Designing a nanobody against dCTP deaminase

The nanobody covered a patch of dCTP deaminase made mostly of loops, with a few strand residues and a touch of helix. One side offered backbone and small hydrophobic side chains, flanked by acids. The other was rich in aspartate and glutamate, with a tyrosine among them.

Target sequence: MVASTDVLDGIVHEPTQTEGRGVDLTVSEVYEITGPGRVDFGGGELEAAELSPHESGKRNADDDYEWWTLDAGQYLLEYNESIAAEAATVTLQTRDELLARGAFHPTLRLTTLDRVPLSVGGAGLTLKENARVSTVVDIER

Starting nanobody: QVQLQESGGGLVQPGGSLRLSCAASGTIRHNALLGWYRQAPGKERELVASIAGGIYTRYAESVEGRFTISRDNVKNTLYLQMNSLKPEDTAMYYCRDFKTNSWGQGTQVTVSS

This is the structural model for those sequences.
Amino acid sequence: MVASTDVLDGIVHEPTQTEGRGVDLTVSEVYEITGPGRVDFGGGELEAAELSPHESGKRNADDDYEWWTLDAGQYLLEYNESIAAEAATVTLQTRDELLARGAFHPTLRLTTLDRVPLSVGGAGLTLKENARVSTVVDIER
Amino acid sequence: QVQLQESGGGLVQPGGSLRLSCAASGTIRHNALLGWYRQAPGKERELVASIAGGIYTRYAESVEGRFTISRDNVKNTLYLQMNSLKPEDTAMYYCRDFKTNSWGQGTQVTVSS
């Protein structure tokens, strides 16, 4: 059993996020990469890529929530959740429903939930605010 | 940019009620994840309740059934209705915007006969 209250901060709705075989994480922002970064050997010449928030919009004027409409490309996901427990390592996979719809990110072992890359396939993807996009499938303390 | 200010704390007898308010001075998205935390003397700050999208609520086990979180998007205000208060509810109560990791200054709740 994954103990989300022990390890994760910022859970949106625990029954929904824990109904499967892990803890599903929810998207709070989507970023476009608008300028290149730089990666080196020694660490002293690293340069972050430039990022811009992808704009969201309502589908209906009376909605209280918005959607990101993503063309094919590369994005970064930011989550509502963070790792609260010091020294915890999580294994994060793309949620199966995202994979089935042509988007993915690598399986990652993380000690912090920084922004995670997302590849969106040629048909694009529509994401709702707070959509479940990734699954924590294992936790090591 | 986003400043949060709690109010509504005070001294109340066991079994009593209080309603806490958290006013925001900046724009908060209507679907933001917002929450109330509390910290009793000598203890770590703990989540009391959170709300996302005005629909998805989460409560600490110790307060479920007694506390209700809600928000008013027009007034840009987060609320915590606290009923059936117990001495162990005594703490400084804080509101939080999870996205910006913004916290208010806190409002004291003291439950004592």

Every structure and binding outcome here was computed by a predictive model, and none was measured. Residues are numbered sequentially along each chain, without an antibody numbering scheme.

At the start, the binder's R29 and K99 formed salt bridges with the target's E29, while R58 paired with the target's E14 and R96 with its D9. The binder's L33, A52, Y56 and F98 lay against the target loop running from G10 to V12. Each candidate was made from the current lead, initially this design, and compared with it.

1. The combined H30R, T57L and F98E change was predicted to hurt binding. In CDR1, H30 had hydrogen bonded to the backbone of the target's D64 and rested on Y65 and E66. T57 in CDR2 had only grazed the target's H13, and F98 in CDR3 had covered its G10. The candidate had no reliable pose, and no single mutation could be blamed.

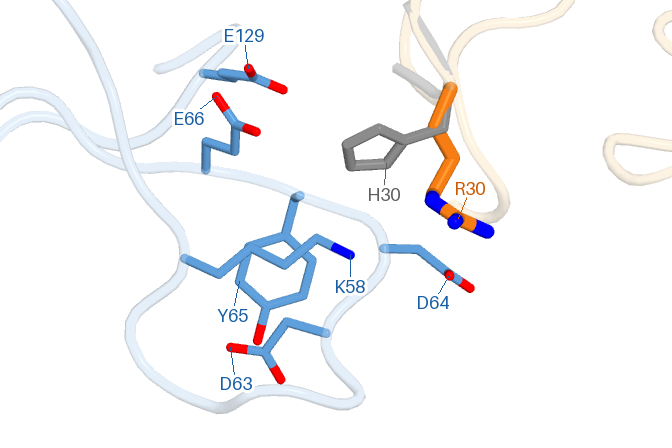
H30R laid onto the earlier pose near the target's D64, Y65 and E66, with the old side chain gray, the new one orange and target residues blue. Each close-up shows one of several predicted models, with close polar atoms joined by dashes; the text follows the consensus of the predictions, so the two can differ.

2. For the L33N variant, predicted binding deteriorated. This CDR1 leucine had packed against the target's G10 and V12, and the model could not place the mutant with confidence. Asparagine is similar in size but polar, so it probably made a poor partner for that nonpolar spot.

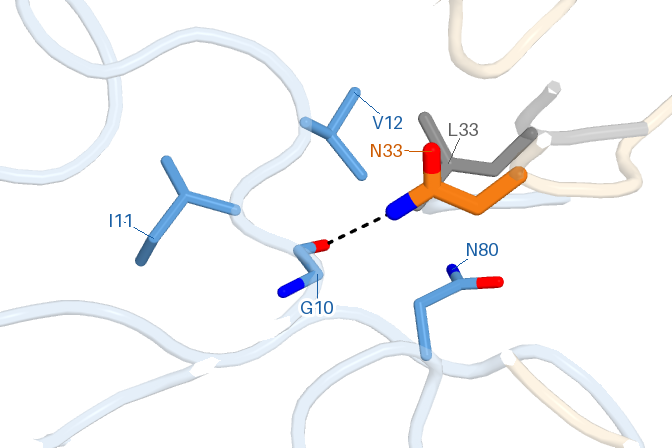
L33N beside the target's G10, V12 and N80.

3. With H30R, A32S and I55E, the binder appeared to bind more tightly in the model, and this became the current lead. R30 traded histidine's contacts for a salt bridge with the target's D64, despite sitting near the target's positive K58. Position 32 made no lasting contact before or after, and E55 in CDR2 brushed the target's Y65 where isoleucine had touched nothing steadily. The salt bridge was a plausible contributor, though the mutations were not separated.

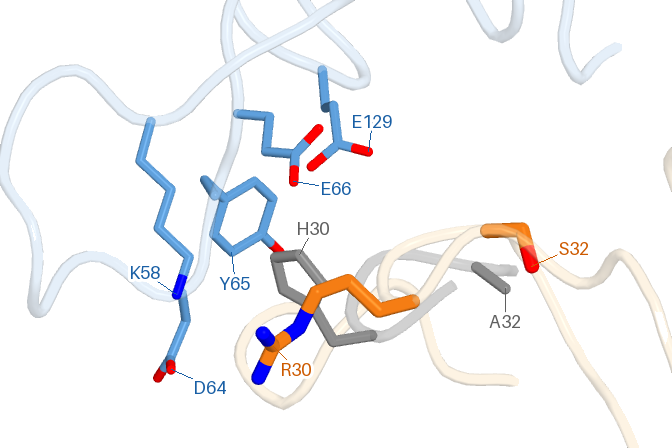
H30R and A32S with the target's K58, D64, Y65 and E66.

4. The R29W, R30K and E55D change was predicted to hurt binding badly. In the lead, R29 in CDR1 bridged to the target's E29 and E129 and hydrogen bonded to its S56, R30 paired with D64, and E55 grazed Y65. No dependable pose remained. Putting a bulky, neutral tryptophan between acids was the most drastic substitution, but the subtler ones could also have mattered.

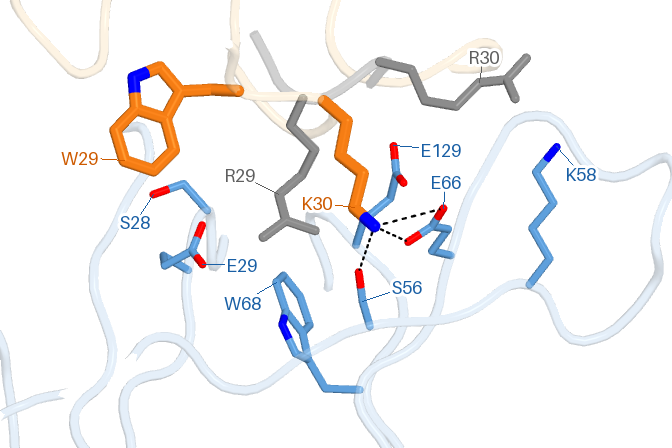
R29W and R30K near the target's E29, S56, E66 and E129.

5. For the R58H variant, predicted binding deteriorated sharply. This CDR2 arginine had laid its side chain against the target's I11 and formed a salt bridge with E14. Histidine is shorter and mostly uncharged, so it probably could not do both jobs, and the pose became uncertain.

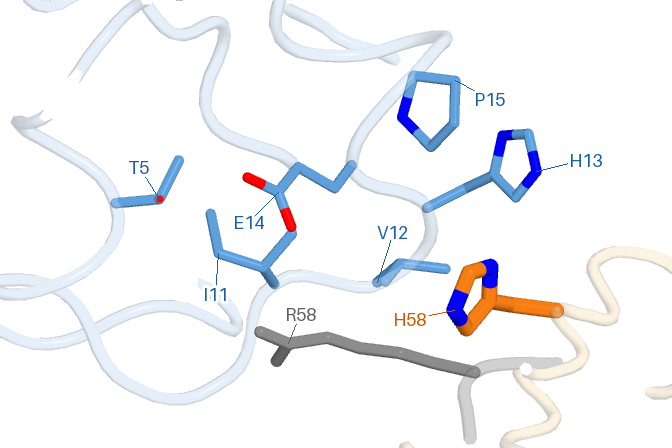
R58H beside the target's I11, V12 and E14.

6. With F98E alone, the binder appeared to bind far less tightly in the model, which found no convincing pose. A glycine such as the target's G10 leaves backbone exposed for a flat ring to cover. Glutamate removed that ring and probably brought a negative charge close to the target's D9.

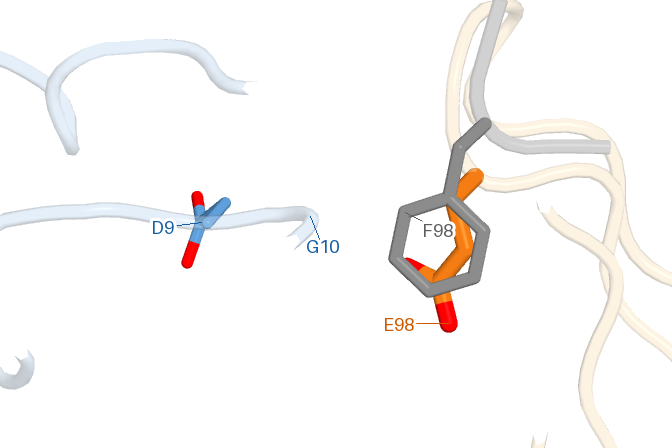
F98E next to the target's D9 and G10.

7. The R30M, G53T and R58W change was predicted to hurt binding severely. It removed the charges that had paired with the target's D64 and E14, and enlarged a CDR2 glycine that had skimmed the target's Y65. Without a trustworthy pose, the damage could not be apportioned, although it agreed with the cost of replacing R58 in candidate 5.

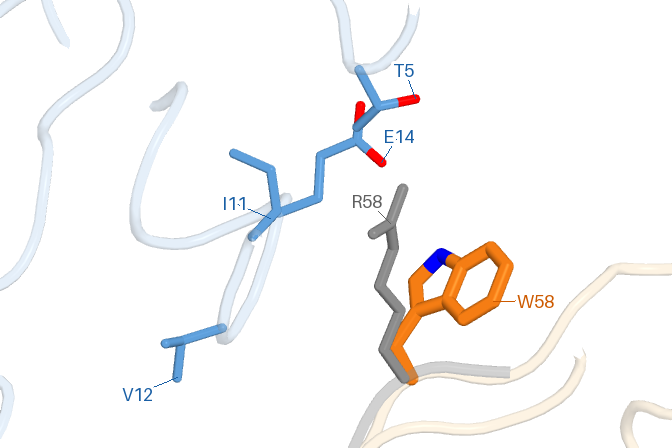
R58W laid onto the earlier pose near the target's I11, V12 and E14.

8. For the N31Y, Y56F and K99L variant, predicted binding fell steeply. N31 in CDR1 had hydrogen bonded to the target's D64 backbone, E129 and N130, and packed against Y65 and E129. Y56 in CDR2 had rested on the target's V12 and H13, while K99 in CDR3 had paired with its E29. The candidate could not be placed reliably. Crowding at 31 and lost charge at 99 were both possible causes.

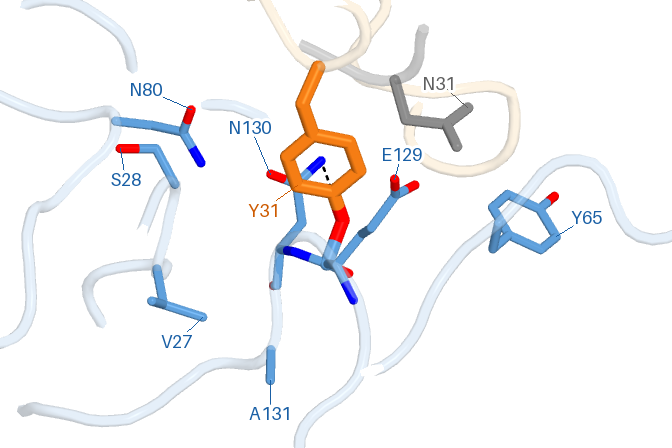
N31Y among the target's S28, Y65, E129 and N130.

9. With L34M, A52V and G53S, the binder appeared to bind less tightly in the model. Position 34 still made no steady contact, and S53 grazed the target's Y65 as glycine had. V52 pressed on the target's V12, which alanine had only brushed, but the binder's Y56 lost its packing there and R29 lost its packing on E129. The larger valine may have displaced a more useful neighbor.

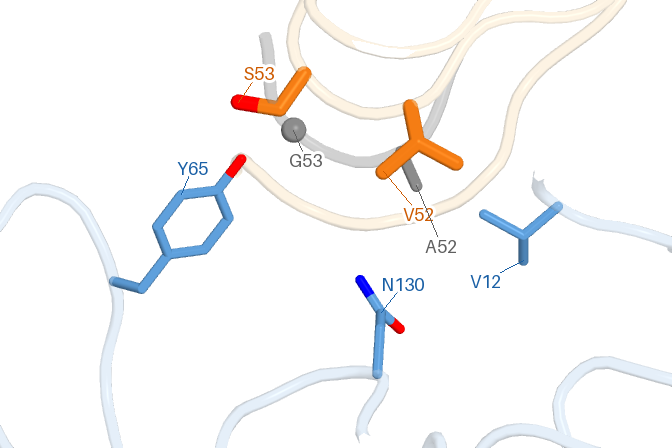
A52V and G53S near the target's V12, Y65 and N130.

10. The Y56Q change was predicted to be about neutral for binding, so the current lead stayed. Glutamine kept the packing on the target's V12 but not on H13. The pose shifted: the binder's R30 switched its salt bridge from D64 to E66, and R29 left E129 to lie against E29. Gains and losses apparently balanced, suggesting that an aromatic ring was not essential at 56.

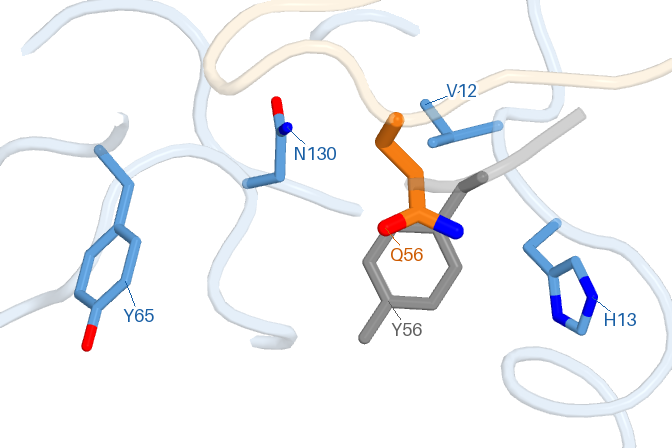
Y56Q beside the target's V12 and H13.

11. For the F98I variant, predicted binding deteriorated, and the pose was no longer well defined. Isoleucine is hydrophobic but branched, and probably could not cover the target's G10 as a flat ring did. The setback was milder than with glutamate in the same lead, which suggested that both shape and nonpolar character mattered.

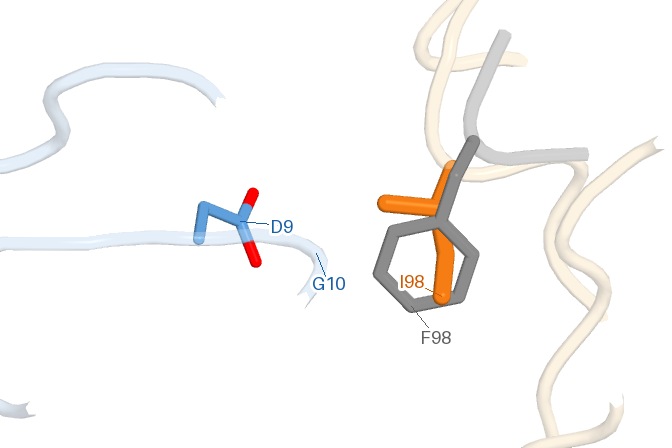
F98I next to the target's D9 and G10.

12. With Y56R, the binder appeared to bind much less tightly in the model. Tyrosine's packing on the target's V12 and H13 gave way to no credible pose. Since neutral glutamine had been tolerated, arginine's charge or length was the likelier problem. An acidic target evidently did not welcome a positive residue everywhere.

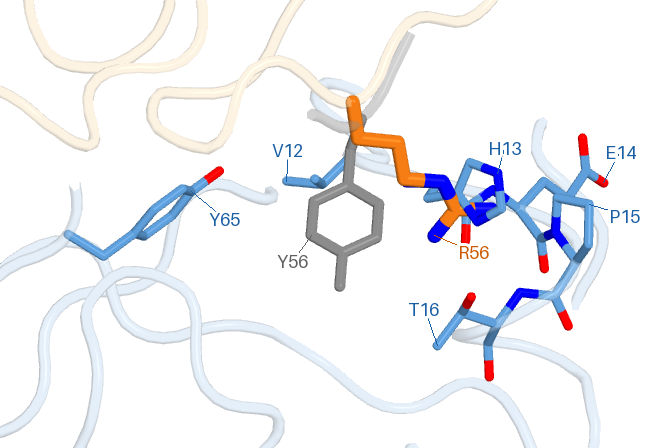
Y56R laid onto the earlier pose near the target's V12, H13 and E14.

13. The G54V change was predicted to help binding, and it became the current lead. This CDR2 glycine had scarcely reached the target's Y65, whereas valine packed against D64. The pose shifted much as in candidate 10, with the binder's R30 moving from D64 to E66 and R29 leaving E129 to lie against E29. Because that rearrangement had brought no net gain earlier, valine's added packing was a likely source of the benefit.

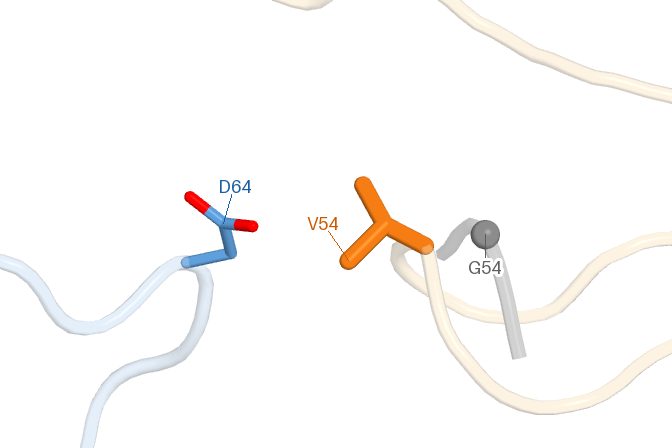
G54V beside the target's D64.

14. For the R30S, V54A and R58N variant, predicted binding deteriorated. R30 had bridged to the target's E66 and E129 and hydrogen bonded to the D64 backbone, while serine only skimmed D64. Alanine lost valine's packing on that aspartate. N58 exchanged arginine's packing and salt bridge for hydrogen bonds to the backbone of the target's I11, V12 and E14. The pose shifted, and the new bonds apparently did not cover the losses.

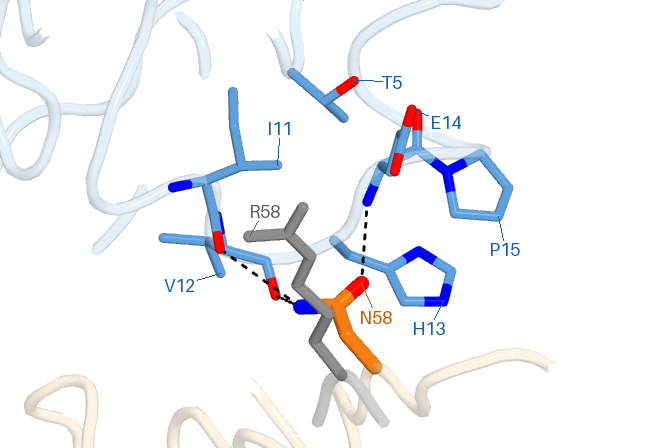
R58N beside the target's I11, V12 and E14.

15. With R30S alone, the binder appeared to bind far less tightly in the model. Serine again lost the links to the target's E66 and E129, probably because it was too short. The binder's V54 came off D64, and N31 moved from the target's S28 toward D64 and Y65. This was a larger drop than in candidate 14, so V54A, R58N or both seemed to have cushioned the loss there.

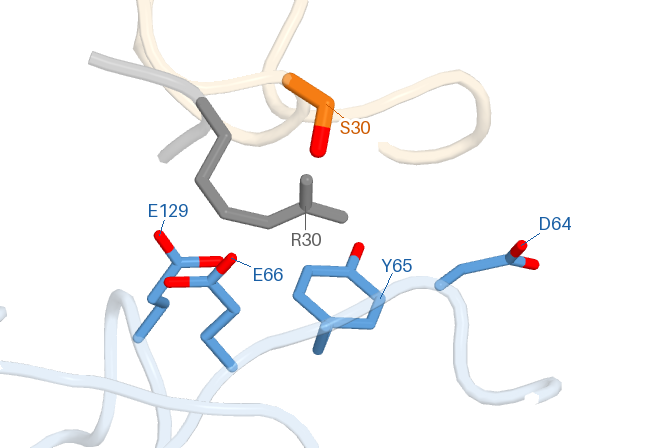
R30S near the target's D64, E66 and E129.

16. The R30H, V54K and E55I change was predicted to help binding, giving a new lead. H30 replaced arginine's salt bridges to the target's E66 and E129 with hydrogen bonds and still packed on E66. K54 kept valine's packing on the target's D64 and added a salt bridge to it. I55 stayed against the target's Y65 but gave up the salt bridge that E55 had by then formed with K128. Lysine's new pairing was an appealing explanation, though it was never tested alone.

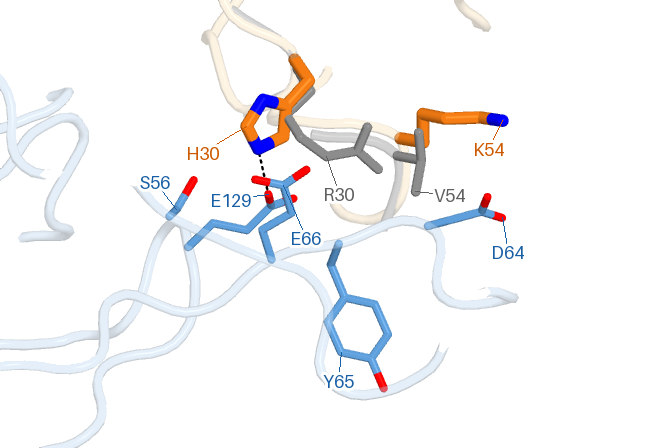
R30H and V54K with the target's D64, E66 and E129.

Candidate 16 was the best overall, with a confidently modelled interface and far better predicted binding than the start. Positions 30 and 55 had returned to their original residues, leaving only A32S and G54K as net mutations.

Final nanobody: QVQLQESGGGLVQPGGSLRLSCAASGTIRHNSLLGWYRQAPGKERELVASIAGKIYTRYAESVEGRFTISRDNVKNTLYLQMNSLKPEDTAMYYCRDFKTNSWGQGTQVTVSS

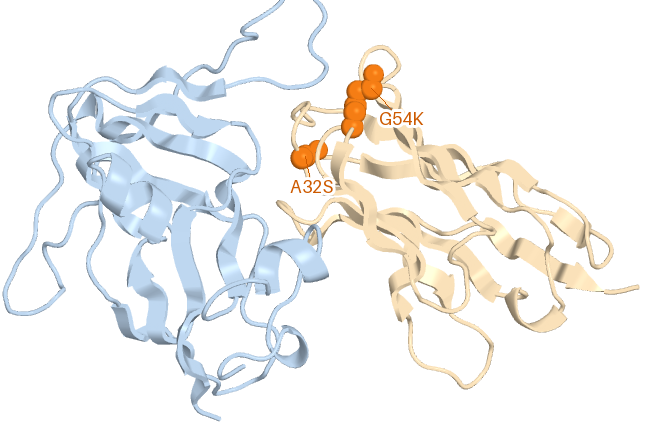
The final complex, with the target pale blue, the binder pale orange and side chains that differ from the start as orange spheres.

The predictions favored a binder that met this target's acids with well-placed positive side chains: R29 and K99 at the target's E29, K54 at D64, R58 at E14 and R96 at D9. Of these, only R58 was replaced on its own, and R96 was never varied. Binder position 30 did best with histidine or arginine, able to reach the target's E66 and E129, beside a compact, hydrogen-bonding N31.

Over the target's G10 and V12, the predictions favored hydrophobic L33, a flat ring at 98, tyrosine or glutamine at 56 and, more tentatively, a small residue at 52. They argued against serine at 30, asparagine at 33, arginine at 56, histidine at 58, and an acidic or branched side chain at 98.